# Side-chain requirements for a minibinder against a Vibrio HipA N-terminal subdomain 1 domain-containing protein

Target sequence, possibly one domain of the protein: MSQHRFQSQNNQLHVLCGWDRPLQGFFLVIDRDGTFESTPIYSNLYEDTPHPKTFDGFAVVLARFGIDMPSGLLEALASDKALNTGNSINRWT

Starting minibinder, 65 residues: QNAKEVLYRKYAKMAIKILERKGYKFSEKEKKEIEDAVVELGKEYDKQGEMLSLQAAFEFVKGYQ

Here is the predicted structure of the unmutated complex.
Amino acid sequence: MSQHRFQSQNNQLHVLCGWDRPLQGFFLVIDRDGTFESTPIYSNLYEDTPHPKTFDGFAVVLARFGIDMPSGLLEALASDKALNTGNSINRWT
Amino acid sequence: QNAKEVLYRKYAKMAIKILERKGYKFSEKEKKEIEDAVVELGKEYDKQGEMLSLQAAFEFVKGYQ
Repeated sequence: MSQHRFQSQNNQLHVLCGWDRPLQGFFLVIDRDGTFESTPIYSNLYEDTPHPKTFDGFAVVLARFGIDMPSGLLEALASDKALNTGNSINRWT
Repeated sequence: QNAKEVLYRKYAKMAIKILERKGYKFSEKEKKEIEDAVVELGKEYDKQGEMLSLQAAFEFVKGYQ
């Protein structure tokens, strides 16, 4: 899966999102300490439809948590879907 | 190799816990069977040049029943 990781400057929450190629869908996880090892504040797996084909719903979730997306993130996610990107790790400041 | 199998078992256990929170029920025998099946799924992903994610393990466990 492609992985995009960043820390919200507004509230210090940590975000992991990306495109899962085998599942052909996006995911979003929000974590307090950034380890992603324990129960997250939010996970797409809590949703009835966990792996949407567009990121728009997750952008709304990020806004609800007061998290601004880094510049270029949406374009990178769209590119990951269009190219069907496999394993990658990206960090945003 | 053992590190990957440990990781895939952890993914299965996490997926089971999330599904139990959603109202799914698993016997202890089913949990053991699911863990073993997720490890085998992870090995199949490895052969295809993919790495099994928690996301994919979750969908596998959800469909197991």

The target site combined hydrophobic residues (Pro22, Leu23, Phe27, Leu45) with polar and charged ones (Asp20, Arg21, Glu37, His51). The binder met it mainly through helices 1 and 3 and the loop preceding helix 3. All structures and binding effects described here were computed, not measured.

## Helix 3 and the preceding loop

The first variant combined Lys10Arg, Val38Ala, Gly42Ala and Phe58Tyr. Lys10 had formed a salt bridge with target Glu37 and Phe58 had rested on target Leu45, while the others had no steady contact. The change seemed to do little to predicted binding, and the starting design remained the running best. Tyr58 still covered Leu45, whereas Arg10 only grazed Glu37. Keeping an aromatic ring probably preserved the packing.

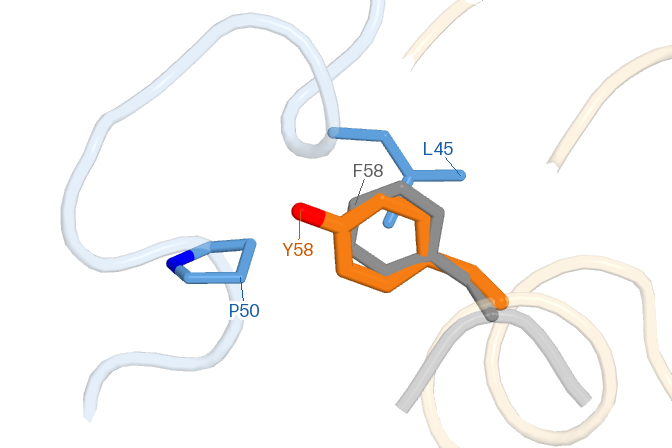
Phe58Tyr beside target Leu45 and Pro50, with the old side chain gray, the new one orange and target residues blue. Dashes in these pictures mark polar contacts in a single prediction; a bond that most other predictions lack is treated as absent in the text.

Glu50Asp, Met51Tyr, Ser53Ile and Gln55Ser came next. Glu50 had paired with target Arg21, Met51 had brushed target Asn87, and Ser53 had hydrogen-bonded to target Asp20. Gln55 had lain against target Phe27, Leu45 and His51, hydrogen-bonding to Asn44 and His51. With these swaps the predicted hold loosened, and no reliable binding arrangement emerged. Losing the hydroxyl at 53 or the reach at 55 may have contributed.

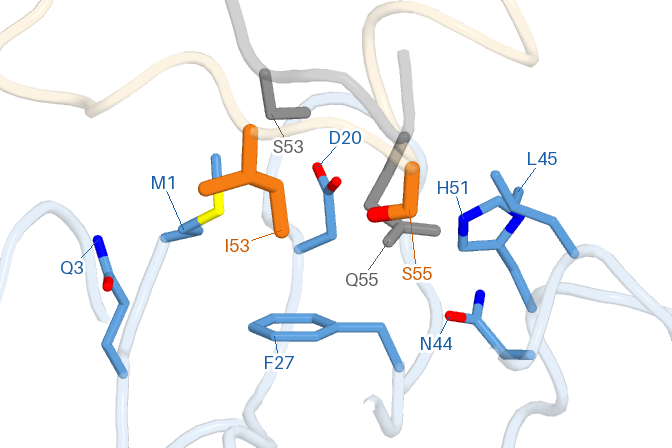
Gln55Ser and Ser53Ile near target Met1, Asp20, Phe27, Leu45 and His51.

Glu50Gly and Glu59Gln replaced two acids, the first touching target Arg21 and Pro22, the second target Leu23 and His51. The variant was expected to bind more weakly than the running best and could not be placed with confidence. Either lost charge, or glycine's flexibility, could have been responsible.

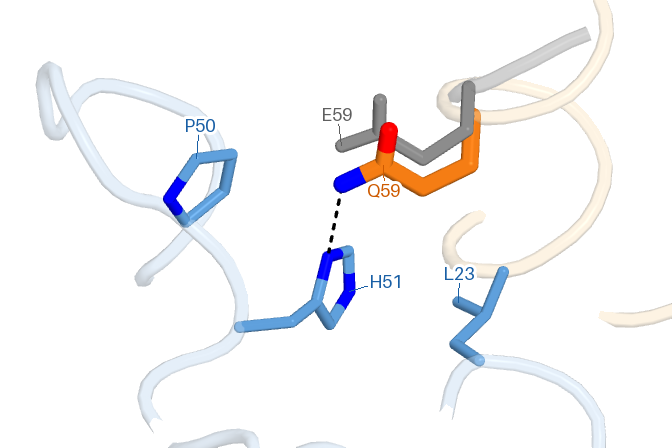
Glu59Gln beside target Leu23, Pro50 and His51.

Another variant joined Lys10Ala, Arg21Phe, Phe58Tyr and Lys62Leu. Besides the contacts of Lys10 and Phe58 with target Glu37 and Leu45, binder Arg21 and Lys62 had skimmed target Tyr46 and Asp48. The change seemed to hurt predicted binding and left the complex uncertain. Removing three positive charges near an acidic surface was a plausible cause.

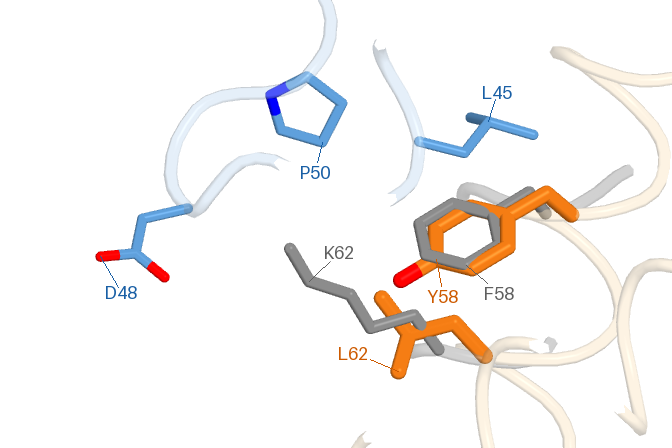
Phe58Tyr and Lys62Leu near target Leu45, Asp48 and Pro50.

## The surface around target Leu45

Lys22Ala, Gln55Asn, Ala56Leu and Lys62Leu were made together. Lys22 had hydrogen-bonded to the target backbone at Leu45 and Glu47, Gln55 had reached target Phe27, Leu45 and His51, and Ala56 had touched target Leu23. Lys62 had only bordered target Asp48. The modelled hold loosened, with no dependable geometry. Lost hydrogen bonds, a shorter amide or crowding at 56 might each explain this.

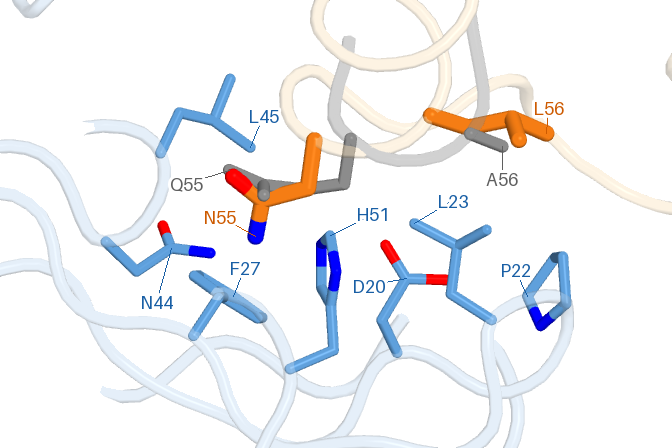
Gln55Asn and Ala56Leu among target Leu23, Phe27, Asn44, Leu45 and His51.

Lys22Glu and Gly49Ala altered the same backbone-binding lysine and a glycine that scarcely met target Asn87. Predicted binding was weaker than for the running best, and the new contacts were unresolved. Glutamate cannot donate hydrogen bonds to backbone carbonyls, which offered a likely reason, although alanine might also have strained the loop.

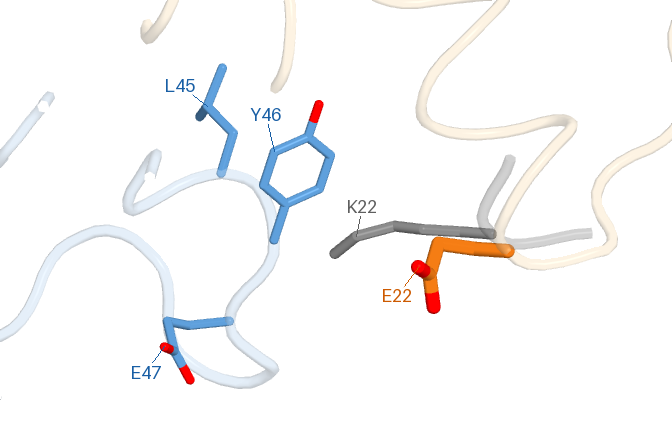
Lys22Glu beside target Leu45, Tyr46 and Glu47.

Gly42Ala, Met51Asp and Gln55Ala changed a residue without steady contacts, one at the fringe of target Asn87, and the glutamine lodged against target Phe27, Leu45 and His51. In the prediction these swaps seemed to hurt, and the binder found no convincing position. As with serine and asparagine, a shorter residue at 55 may have left space unfilled, though none was tested alone.

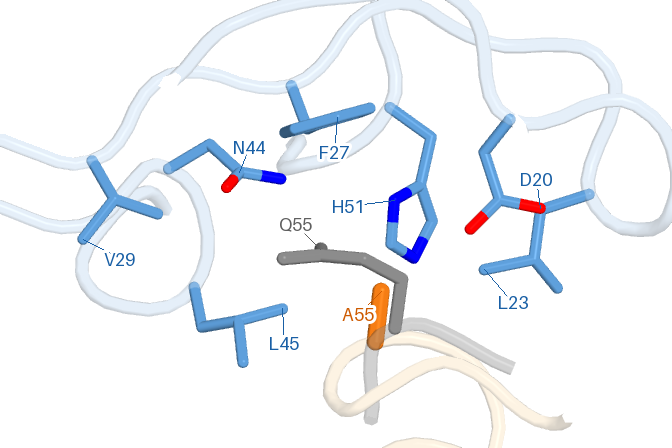
Gln55Ala amid target Asp20, Phe27, Asn44, Leu45 and His51.

Ile18His, Arg21Lys, Met51Arg and Leu54Phe followed. Ile18 and Leu54 had both pressed against target Leu45, while binder Arg21 and Met51 had lightly touched target Tyr46 and Asn87. With these swaps the computed hold loosened greatly, leaving no trustworthy structure. Replacing two aliphatic partners of Leu45 with rings, one of them polar, probably disturbed the fit.

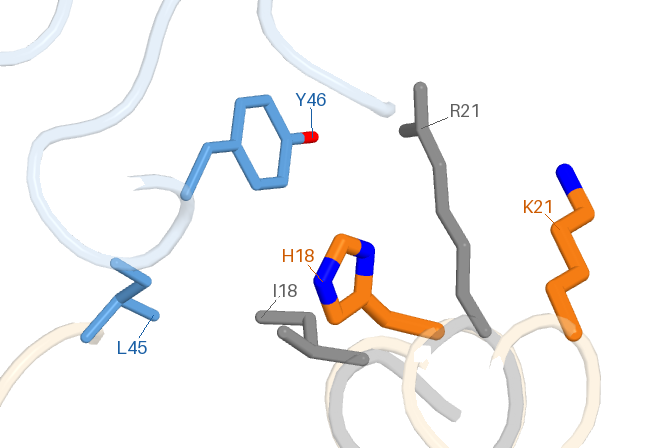
Ile18His and Arg21Lys beside target Leu45 and Tyr46.

Leu54Phe was then tried alone, changing just one partner of target Leu45. The variant was expected to bind more weakly than the running best, still the starting design. Its placement was uncertain, but phenylalanine was presumably too bulky or awkwardly shaped here. The larger loss in the preceding variant suggested that its other swaps had added harm.

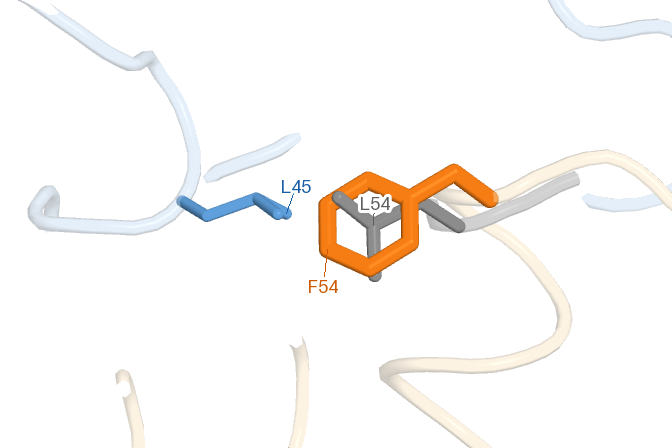
Leu54Phe next to target Leu45.

## The flanks at target Glu37 and His51

Lys10Arg, Tyr11Asn and Met14Ile all lay in helix 1. Of the old residues, only Lys10 had a steady contact, its salt bridge with target Glu37. The change seemed to help predicted binding greatly, and this variant became the running best. Arg10 both paired with and lay against Glu37, Ile14 reached target Ser38, and Asn11 made no steady contact. Elsewhere, Gln55 replaced Ala56 against target Leu23 and lost its hydrogen bonds to target Asn44 and His51. Broader packing along the Glu37 loop was a plausible reason, but no swap was isolated, and Lys10Arg had earlier appeared in a neutral variant.

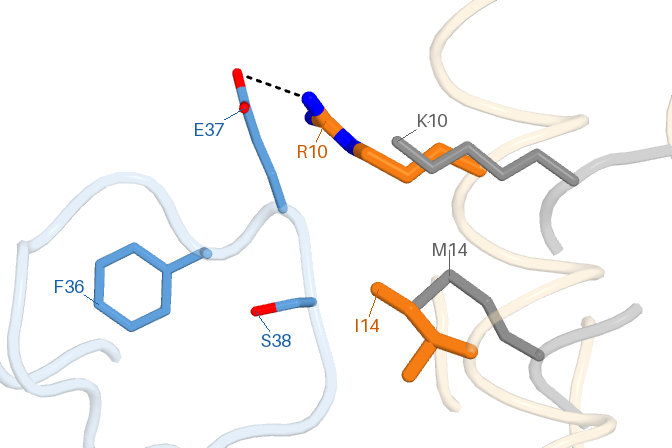
Lys10Arg and Met14Ile beside target Phe36, Glu37 and Ser38.

On this background came Met51Asp and Glu59Leu. Met51 had grazed target Asn87, and Glu59 had touched and hydrogen-bonded to target His51. The predicted hold loosened sharply, and no credible complex formed. Leucine's inability to make that hydrogen bond may have mattered, though Met51Asp had now appeared in two unfavorable variants.

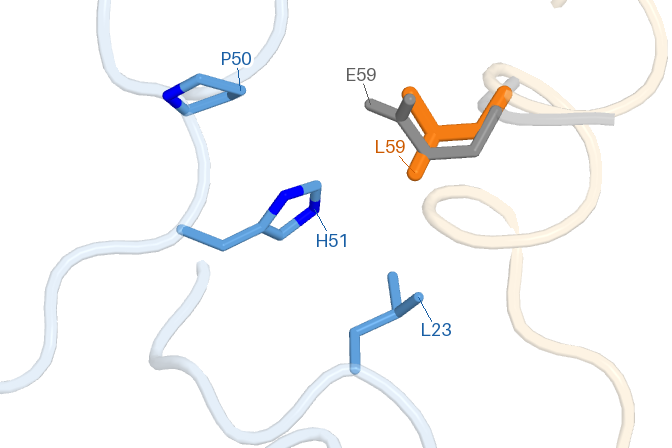
Glu59Leu near target Leu23, Pro50 and His51.

Phe58Trp enlarged the ring resting on target Leu45. The variant was predicted to bind more strongly than the running best and replaced it. Trp58 kept Leu45 and also covered target Pro50, while Gln55 exchanged its contact with target Leu23 for a hydrogen bond to target Asp20. The gain belonged to this single swap, probably because the broader indole spanned two nonpolar residues.

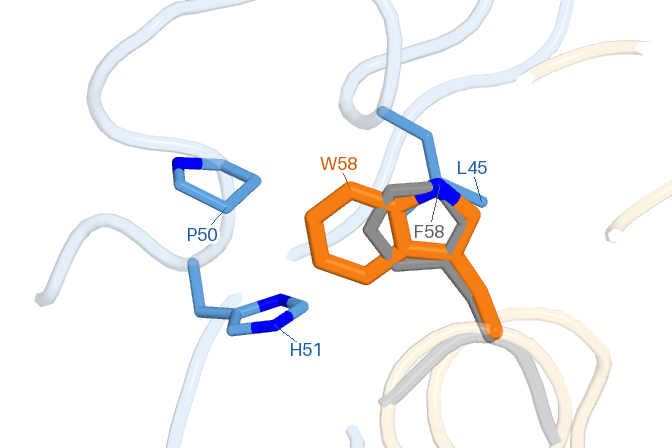
Phe58Trp beside target Leu45, Pro50 and His51.

## The charged contacts and the periphery

Ile14Leu, Arg21Leu, Glu50Lys and Glu59Leu were combined next. Ile14 and binder Arg21 had leaned on target Ser38 and Thr39, Glu50 had paired with target Arg21, and Glu59 had met target Leu23 and His51. The change seemed to hurt predicted binding severely, and contacts could not be assigned. Lys50 would presumably repel the target arginine, while Leu59 again removed a hydrogen-bonding group.

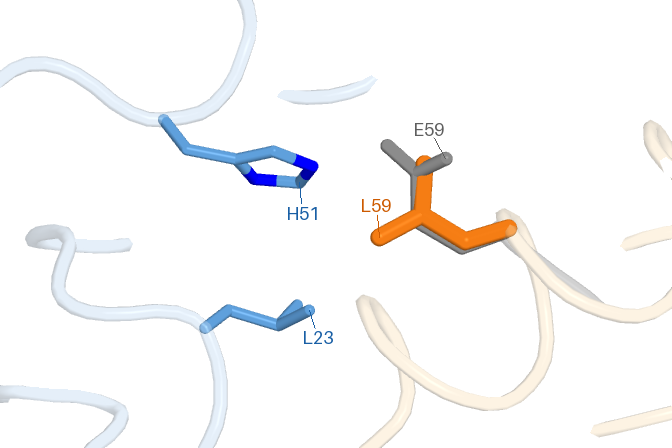
Glu59Leu near target Leu23 and His51, with the variant laid onto the earlier design's pose.

Arg21Asn and Glu50Asp shortened two binder side chains, the first lying against target Thr39 and the second against target Arg21 and Pro22. With this pair the modelled hold tightened, and both were carried forward. Asp50 retained the salt bridge and the Pro22 contact and gained a backbone hydrogen bond with target Asn87, while Met51 settled against target Met1 and Asn87. Asn21 hardly reached Thr39, and Glu59 lost its packing against target His51 but kept the hydrogen bond. The shorter acid may have drawn the loop closer, which would implicate its companion swaps in the earlier loss involving Glu50Asp.

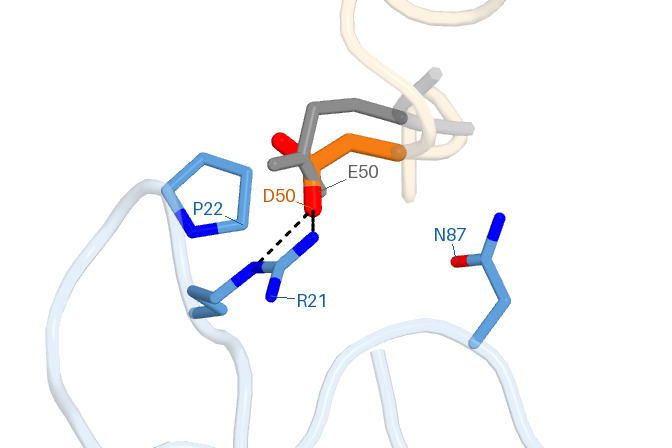
Glu50Asp beside target Arg21, Pro22 and Asn87.

Asn2Thr, Ala3Pro, Lys13Arg and Glu35Gln changed residues with no steady target contact. The variant was expected to bind more strongly than the running best and took its place. The new residues made no steady contact either, so the interface did not explain the gain.

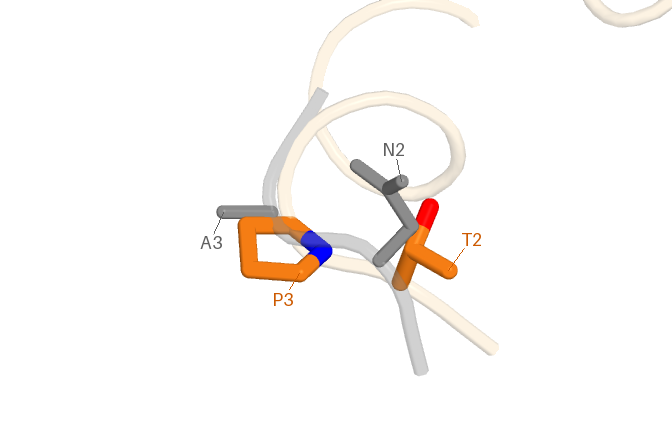
Asn2Thr and Ala3Pro, with no target residue close enough to be drawn.

Arg10Tyr, Asp50Asn, Gln55Glu and Glu59Ala altered four polar contacts. Arg10 and Asp50 had formed salt bridges with target Glu37 and Arg21, and Gln55 and Glu59 had hydrogen-bonded to target Asp20 and His51. The change seemed to hurt predicted binding greatly, leaving the binder without a reliable position. Losing both charge pairs and placing an acid beside Asp20 probably contributed, though the effects could not be separated.

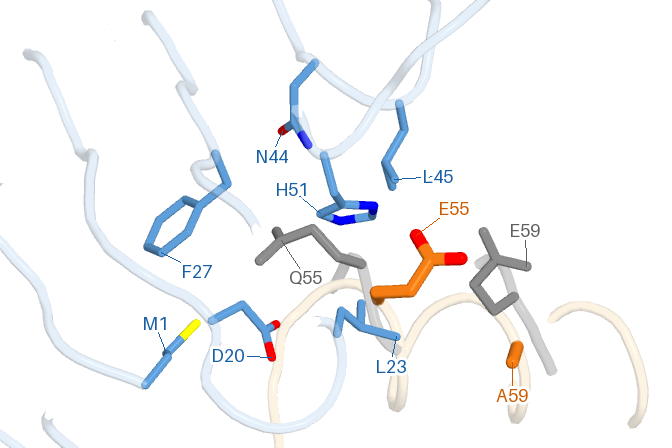
Gln55Glu and Glu59Ala among target Asp20, Leu23, Phe27, Leu45 and His51.

## The interface as a whole

The best design overall carried Asn2Thr, Ala3Pro, Lys10Arg, Tyr11Asn, Lys13Arg, Met14Ile, Arg21Asn, Glu35Gln, Glu50Asp and Phe58Trp. It was predicted to bind far better than the start, with a confidently modelled interface.

Its sequence: QTPKEVLYRRNARIAIKILENKGYKFSEKEKKEIQDAVVELGKEYDKQGDMLSLQAAWEFVKGYQ

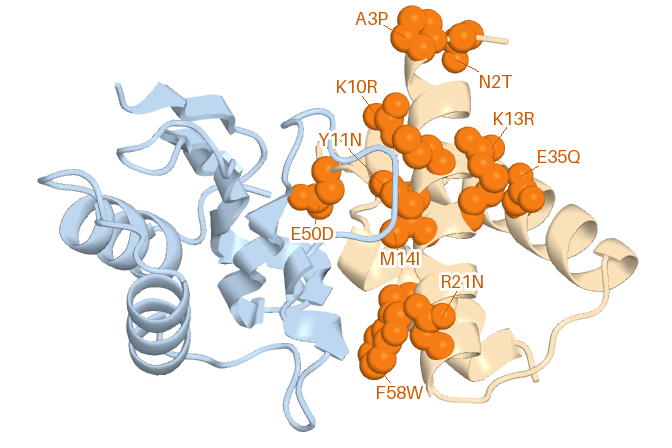
The final complex, with the target pale blue, the binder pale orange and side chains that differ from the start as orange spheres.

The predictions favored a binder that surrounded target Leu45 with aliphatic residues at 18 and 54 and a tryptophan at 58 extending to target Pro50. Glutamine at 55 filled the space by target Phe27 and His51 while hydrogen-bonding to target Asp20, as did Ser53. Around this center they favored complementary polar groups: arginine at 10 for target Glu37, lysine at 22 for the Leu45 backbone, aspartate at 50 for target Arg21, and glutamate at 59 for His51. Ile14 and Met51 extended the packing toward target Ser38 and Asn87.

The clearest thing to avoid was phenylalanine at 54. Shortening Gln55, removing the acid at 50 or 59, and replacing Lys22 also accompanied weaker predicted binding, although only ever in combination with other swaps.